User: How can a small protein grip a surface that mixes acidic side chains and polar amides with a patch of proline and isoleucine? The target is an intracellular protease from Pseudomonadota, possibly one domain of it, and the design is a 94-residue minibinder.

Target sequence: MKHVLILSTNGFEQSELMDPKANLENAGIKTTVASLEDGEIKGWDGGDWGKSVAVDITVGDVKVDDYDALLLPGGQINPDLLRVNDDAVQIVRDFAKADKPIAAICHAPWLLIEAGLVEGKTLTSYHSISTDMKNAGANFVDQEVARDGNLITSRNPDDIPAFSQALIDMVEGSAAKAA

Starting design: GKKRERLRMLGNFRKKGGKVKIKFLIRIVEVDDDDDDDDDDDEGKSLEEQFEEQVEFAKKQLKRFVKENKGLSYEEAVKEMLKQLKEEMKKALQ

Here is the predicted structure of the unmutated complex.
Amino acid sequence: MKHVLILSTNGFEQSELMDPKANLENAGIKTTVASLEDGEIKGWDGGDWGKSVAVDITVGDVKVDDYDALLLPGGQINPDLLRVNDDAVQIVRDFAKADKPIAAICHAPWLLIEAGLVEGKTLTSYHSISTDMKNAGANFVDQEVARDGNLITSRNPDDIPAFSQALIDMVEGSAAKAA
Amino acid sequence: GKKRERLRMLGNFRKKGGKVKIKFLIRIVEVDDDDDDDDDDDEGKSLEEQFEEQVEFAKKQLKRFVKENKGLSYEEAVKEMLKQLKEEMKKALQ
Repeated sequence: MKHVLILSTNGFEQSELMDPKANLENAGIKTTVASLEDGEIKGWDGGDWGKSVAVDITVGDVKVDDYDALLLPGGQINPDLLRVNDDAVQIVRDFAKADKPIAAICHAPWLLIEAGLVEGKTLTSYHSISTDMKNAGANFVDQEVARDGNLITSRNPDDIPAFSQALIDMVEGSAAKAA
Repeated sequence: GKKRERLRMLGNFRKKGGKVKIKFLIRIVEVDDDDDDDDDDDEGKSLEEQFEEQVEFAKKQLKRFVKENKGLSYEEAVKEMLKQLKEEMKKALQ
């Protein structure tokens, strides 16, 4: 069974965590939510706080070898908080070093910038951070999904079905196409 | 190994402008008939049966979404969802 780590903290765009999580689970892929502290993290929905999700593991206990891929939900607040946390950014770097898929949507590509993964890559993001991506060296595109090596990026909640499909393909495609 | 087809349906619901914005993607994927998957609920089901099951699941999810988000009509949203799902299934079969 494939297993995806979801790295998030408070202020995640509610649909960008909950919908890809459900899509992965419906495809038979296990998910684990990692965050900065035990308990729950609260989402952001329509300009206000929304639903919470349980934290399964803290960032200090994450072992990359336990997972097949990394999912980084967006929201503005969530990745802004994660990008200044050394342990969170190190998880992103560790998944990249392990050549494992990393999927980042909306503002979550800020974490790819902090991890030093952006230069020379064809990537997308939420429209408001496109200059950040370009300044970090991305070949920025305005696309529903951008795939470059093990990196998958998308823009906003409208992209979630295609974003989820691309991550599922990469997680299953390595196993399903080995023959 | 033998190969079989699996229907994959991905989607979301959003509240936008007092209505439900609905977006679905359907793909038919080819999978190896490998017996080491303990949770293979799709064994022996036709694509039509898989589609019907996924539509019923989507209806349940939509009903929950409408309950949790005031000012939305399930009847209007489900009509739009079913129209989209039929169109997406037609595309996937091509």

Model: It has to cover nonpolar surface while finding partners for the polar groups it takes out of water. All structures and effects described here are computed predictions, not measurements.

At the start, the binder's first strand presents Arg8, Leu10, Asn12 and Arg14 to the target, and its second presents Lys21, Lys23, Leu25 and Arg27. Its first helix adds Gln54 and Glu68.

User: What does mutating the binder's asparagine 12 to serine do?

Model: The modelled interface improves. Asn12 rests against the target's Asp19 and hydrogen bonds to the backbone of its Pro157. Serine gives up that bond but touches both Asp19 and Ile160 on the target, while the binder's Gly11 backbone gains a hydrogen bond to target Asn23. The smaller side chain may let the strand settle closer. This mutant becomes the current lead.

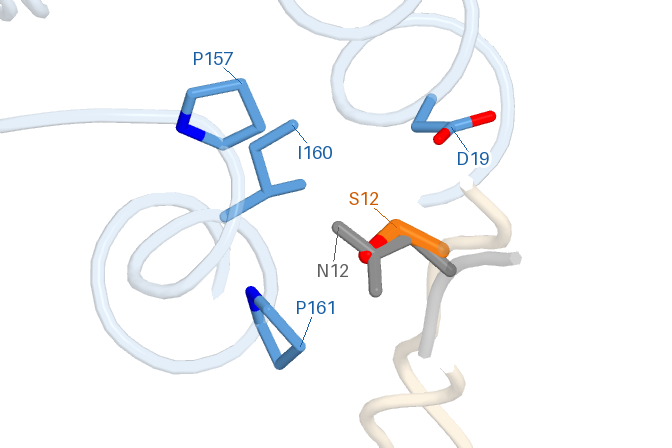
Asparagine 12 (gray) to serine (orange), with target Asp19, Pro157, Ile160 and Pro161 in blue. Dashes in these pictures mark polar contacts in a single prediction; the description keeps to bonds found in a majority of the models.

User: What about arginine 14 to valine together with glutamate 68 to tyrosine?

Model: The pair underperforms the current lead in silico and is dropped. Arg14 lies against target Pro157 and forms a salt bridge with Asp158, whereas valine only grazes the target's Ser15 and Pro157. Tyr68 still touches target Lys51 but loses glutamate's charge pairing. A new salt bridge from binder Arg8 to target Asp169 apparently does not compensate, and either mutation could be responsible.

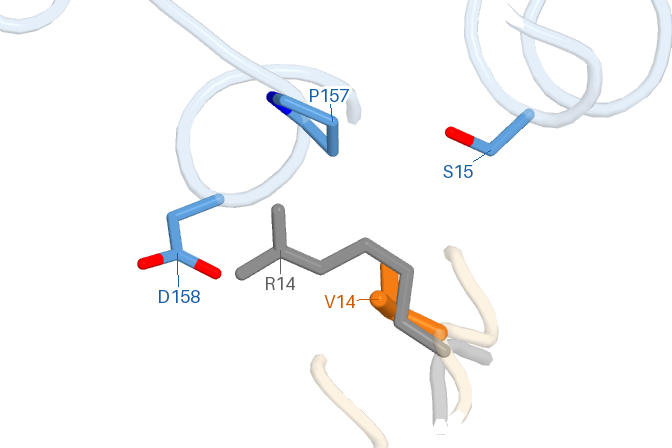
Arginine 14 to valine, with target Ser15, Pro157 and Asp158.

User: And lysine 21 to arginine, on the second strand?

Model: It is predicted to be neutral. Both side chains touch target Asp158 and form a salt bridge with it, which suggests that either positive group serves here. The current lead keeps lysine.

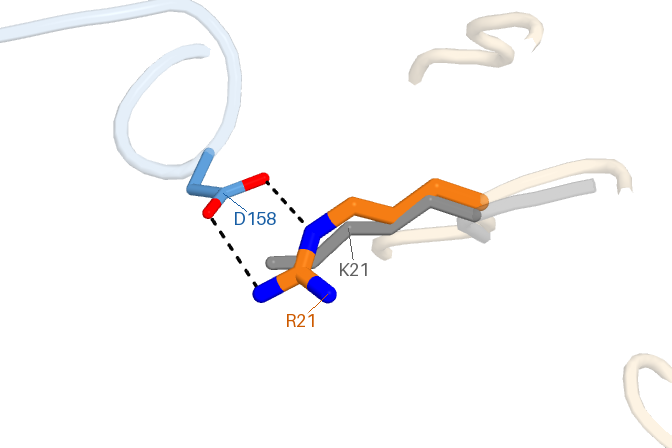
Lysine 21 to arginine, beside target Asp158.

User: How does arginine 14 to phenylalanine fare with lysine 21 to leucine?

Model: This mutant ranks far lower and is discarded. Both original residues pair with target Asp158, and Arg14 also covers target Pro157. The mutant cannot be placed reliably, so its contacts are unknown. Removing both positive partners of one carboxylate is a plausible cause, though the two effects cannot be separated.

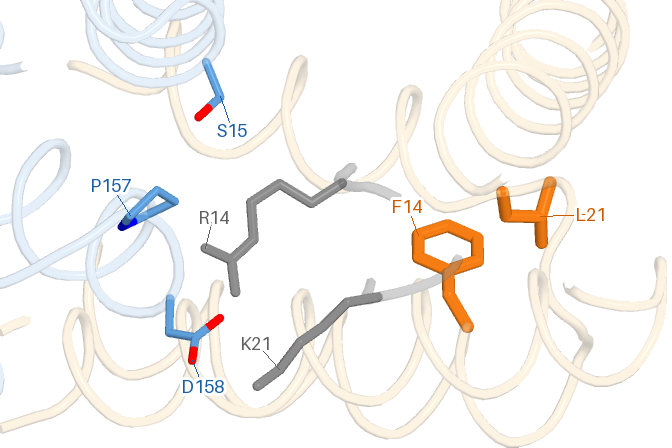
Arginine 14 to phenylalanine and lysine 21 to leucine, overlaid on the earlier design's pose, with target Ser15, Pro157 and Asp158.

User: What happens with arginine 8 to lysine, on the first strand?

Model: The mutation is predicted to be strongly deleterious, so Arg8 stays. In the current lead it lies against the target's Ala27 and Ile168 and pairs with its Glu172. With lysine, no dependable binding arrangement emerges. Since the charge is unchanged, arginine's longer reach or its broad, hydrogen-bonding guanidinium group may be what matters.

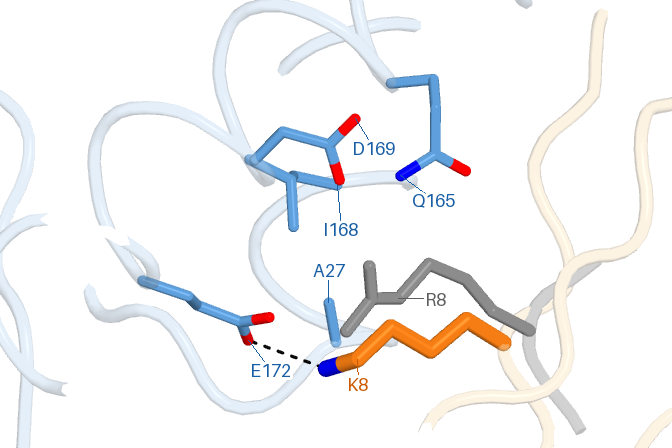
Arginine 8 to lysine, with target Ala27, Gln165, Ile168, Asp169 and Glu172.

User: And leucine 10 to phenylalanine, on the same strand?

Model: It outperforms the current lead in silico by a wide margin and takes its place. Leu10 touches the target's Asn23, Pro161, Ser164 and Gln165. Phenylalanine keeps the last three and exchanges Asn23 for target Ile168. Its larger, flat ring probably covers this helical surface more fully, trading a polar neighbor for a nonpolar one.

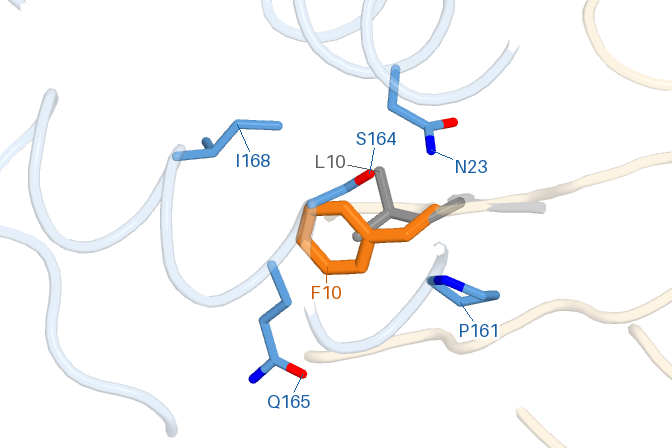
Leucine 10 to phenylalanine, with target Asn23, Pro161, Ser164, Gln165 and Ile168.

User: In the binder's first helix, what does glutamine 54 to asparagine do?

Model: The modelled interface deteriorates sharply, and Gln54 is retained. Glutamine hydrogen bonds to target Asn26, while asparagine makes only glancing contact with it. The amide is the same but sits on a chain one methylene shorter, so reach may be the difficulty.

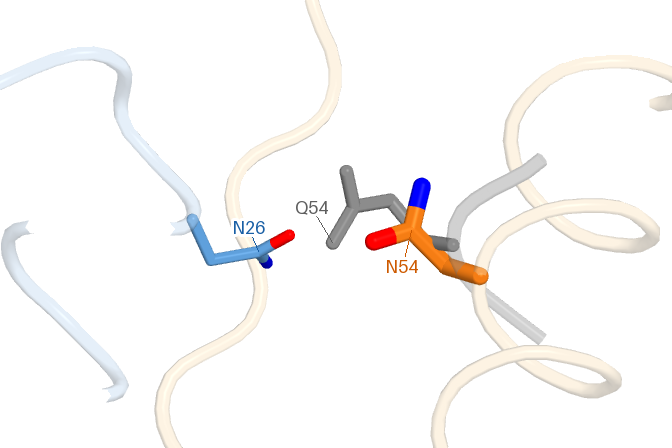
Glutamine 54 to asparagine, beside target Asn26.

User: What if glutamate 43 to alanine accompanies glutamine 54 to asparagine?

Model: That mutant also ranks far below the current lead and is set aside. Binder position 43, in a loop, has no lasting target contact with either side chain. Here Asn54 does keep the hydrogen bond to target Asn26, so the contacts do not explain the result. Simply having that bond appears insufficient, and glutamine's geometry may matter too.

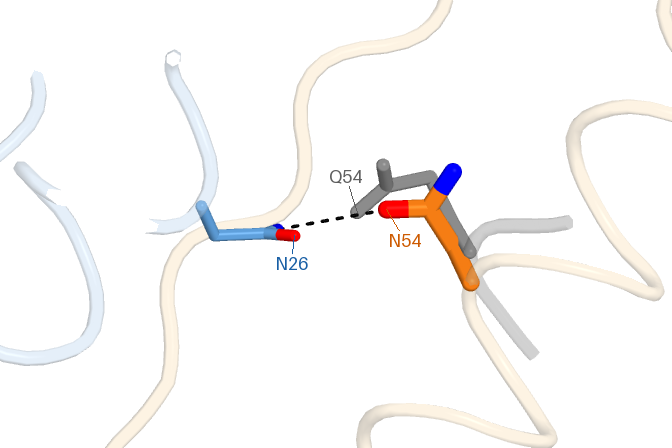
Glutamine 54 to asparagine in the double mutant, beside target Asn26.

User: How about glutamate 5 to lysine, early in the first strand?

Model: It is predicted to be damaging and is not carried forward. In the current lead, Glu5 forms a salt bridge with target Lys177, whereas lysine finds no steady partner. The reversal probably costs a local attraction, because even this largely acidic site has positive neighbors.

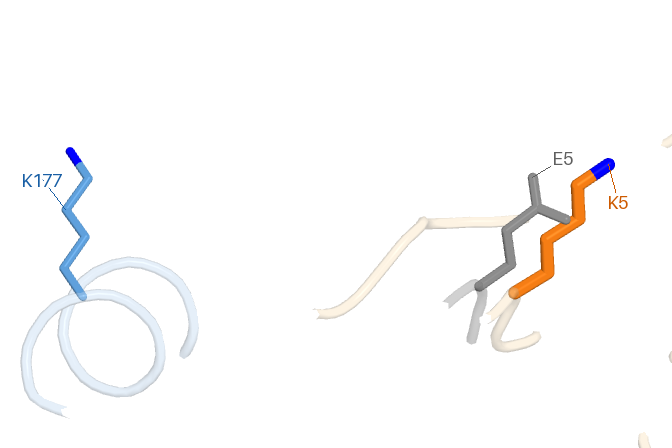
Glutamate 5 to lysine, with target Lys177.

User: What does glutamine 54 to leucine give?

Model: The mutant underperforms heavily in silico, leaving the current lead unchanged. Leucine's side chain cannot make glutamine's hydrogen bond to target Asn26, and it holds no other persistent contact. Together with the asparagine mutants, this suggests that the position needs both polarity and length.

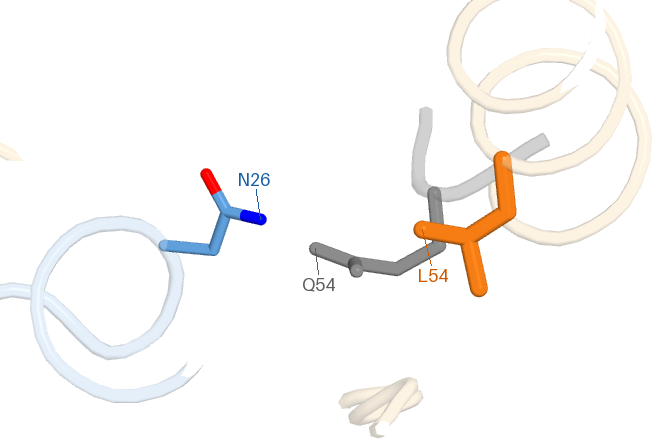
Glutamine 54 to leucine, with target Asn26.

User: And lysine 59 to alanine with glutamate 68 to aspartate, both in that helix?

Model: The pair is predicted to be tolerated, with no clear gain, and is not adopted. Neither Lys59 nor its replacement engages the target consistently. Asp68 touches target Lys51 and forms a salt bridge just as Glu68 does, perhaps because the flexible lysine can adjust to a shorter acid.

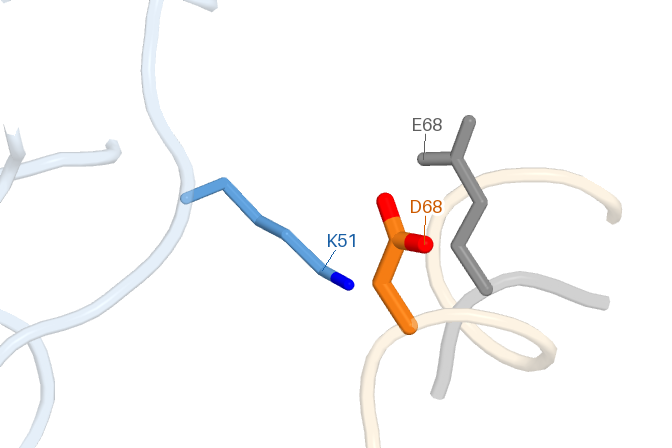
Glutamate 68 to aspartate, beside target Lys51.

User: What is the effect of phenylalanine 10 to lysine?

Model: It is predicted to be severely damaging, so Phe10 remains. The ring covers the target's Pro161, Ser164, Gln165 and Ile168, while the lysine mutant has no trustworthy placement. Lysine probably loses that packing and brings a charge to a patch that offers little in exchange for its water.

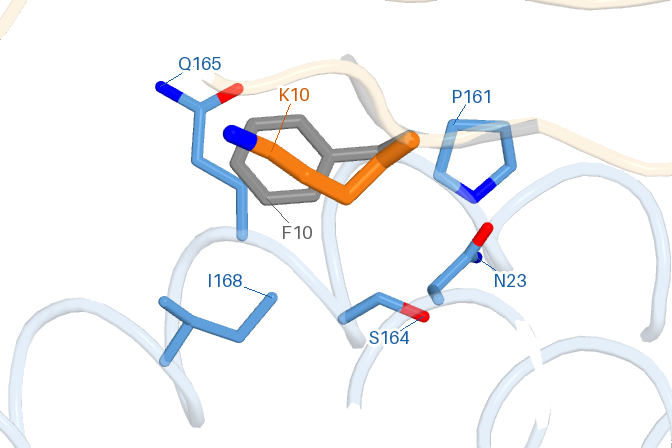
Phenylalanine 10 to lysine, with target Asn23, Pro161, Ser164, Gln165 and Ile168.

User: How does serine 46 to threonine fare with phenylalanine 57 to tyrosine?

Model: This mutant ranks higher and becomes the current lead. Binder position 46, in a loop, has no stable target contact before or after. At position 57 in the first helix, both rings rest against target Asn26. Tyrosine's hydroxyl might suit those polar surroundings, but the contacts show no difference, and neither mutation can be credited alone.

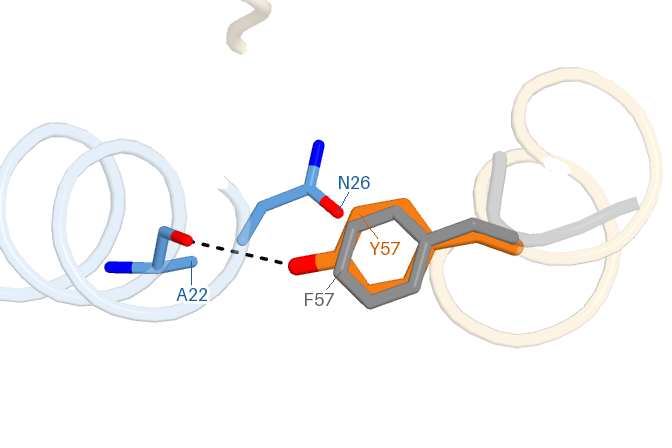
Phenylalanine 57 to tyrosine, with target Ala22 and Asn26.

User: What about tyrosine 57 to glutamine?

Model: The modelled interface deteriorates greatly, and tyrosine is kept. Glutamine loses the ring's contact with target Asn26, and binder Gln54 loses its hydrogen bond to the same residue. New contacts from binder Lys23 to target Asp158 and from binder Leu25 to target Gln165 do not offset this. The ring may help hold the helix where Gln54 can reach its partner.

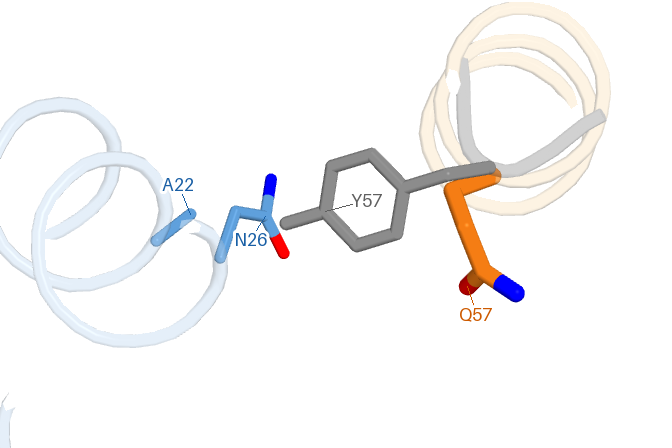
Tyrosine 57 to glutamine, with target Ala22 and Asn26.

User: And arginine 8 to glutamate?

Model: The mutant ranks far lower and is not kept. Arg8 touches target Ala27 and pairs with target Glu172, whereas glutamate puts a negative charge near the target's Asp169 and Glu172. Binder Arg6 picks up a salt bridge to Glu172 without rescuing the design. Repulsion probably adds to the loss of arginine's shape, which the lysine mutant suggests is important.

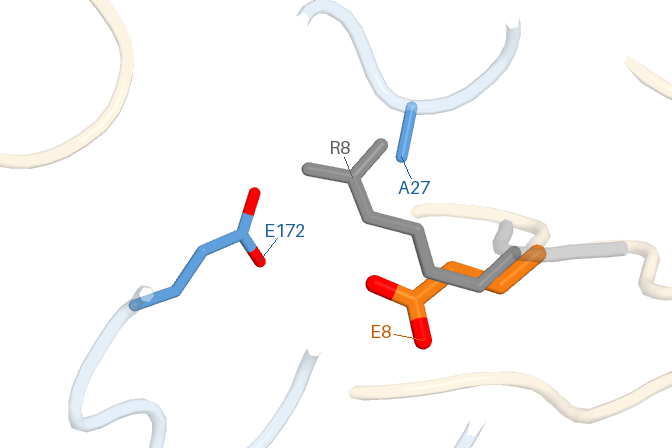
Arginine 8 to glutamate, with target Ala27 and Glu172.

User: Which design ranks highest overall, and what does this target want from a binder?

Model: The best design carries asparagine 12 to serine, leucine 10 to phenylalanine, serine 46 to threonine and phenylalanine 57 to tyrosine. It far outperforms the start in silico, and its interface is predicted with confidence.

Final design: GKKRERLRMFGSFRKKGGKVKIKFLIRIVEVDDDDDDDDDDDEGKTLEEQFEEQVEYAKKQLKRFVKENKGLSYEEAVKEMLKQLKEEMKKALQ

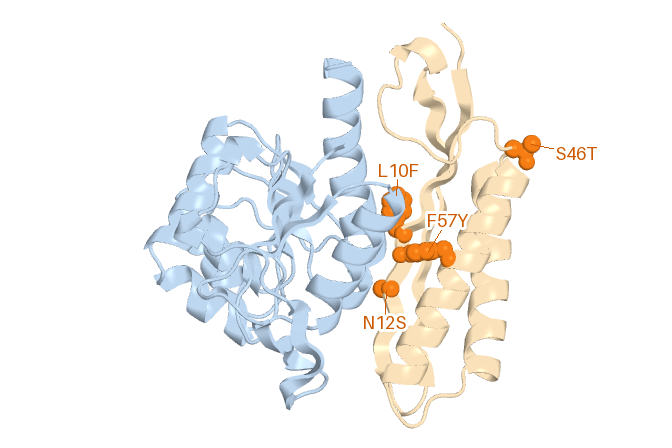
The final complex, with the target pale blue, the binder pale orange and side chains that differ from the start as orange spheres.

On the binder's first strand, the predictions favor arginine at position 8 to meet target Glu172, and phenylalanine at 10 to cover the target surface between Pro161 and Ile168. They also favor a small serine at 12, flanked by backbone hydrogen bonds from binder Gly11 and Phe13 to target Asn23 and Asp19, respectively.

Around target Asp158, they favor positive side chains, with arginine at binder position 14 and lysine or arginine at 21. Binder Lys23 pairs with target Glu144, and binder Leu25 covers target Pro161 and Ala162, though no mutant tests either. On the binder's helix, glutamine at 54 and an aromatic ring at 57 suit target Asn26, while either acid appears acceptable at 68, near target Lys51.

The predictions argue against swapping Arg8 even for lysine, reversing the charge at binder position 5 or 8, or putting lysine at 10. They also disfavor shortening Gln54 or making it nonpolar, removing the ring at 57, and combinations that replace the binder's salt-bridging residues with uncharged ones.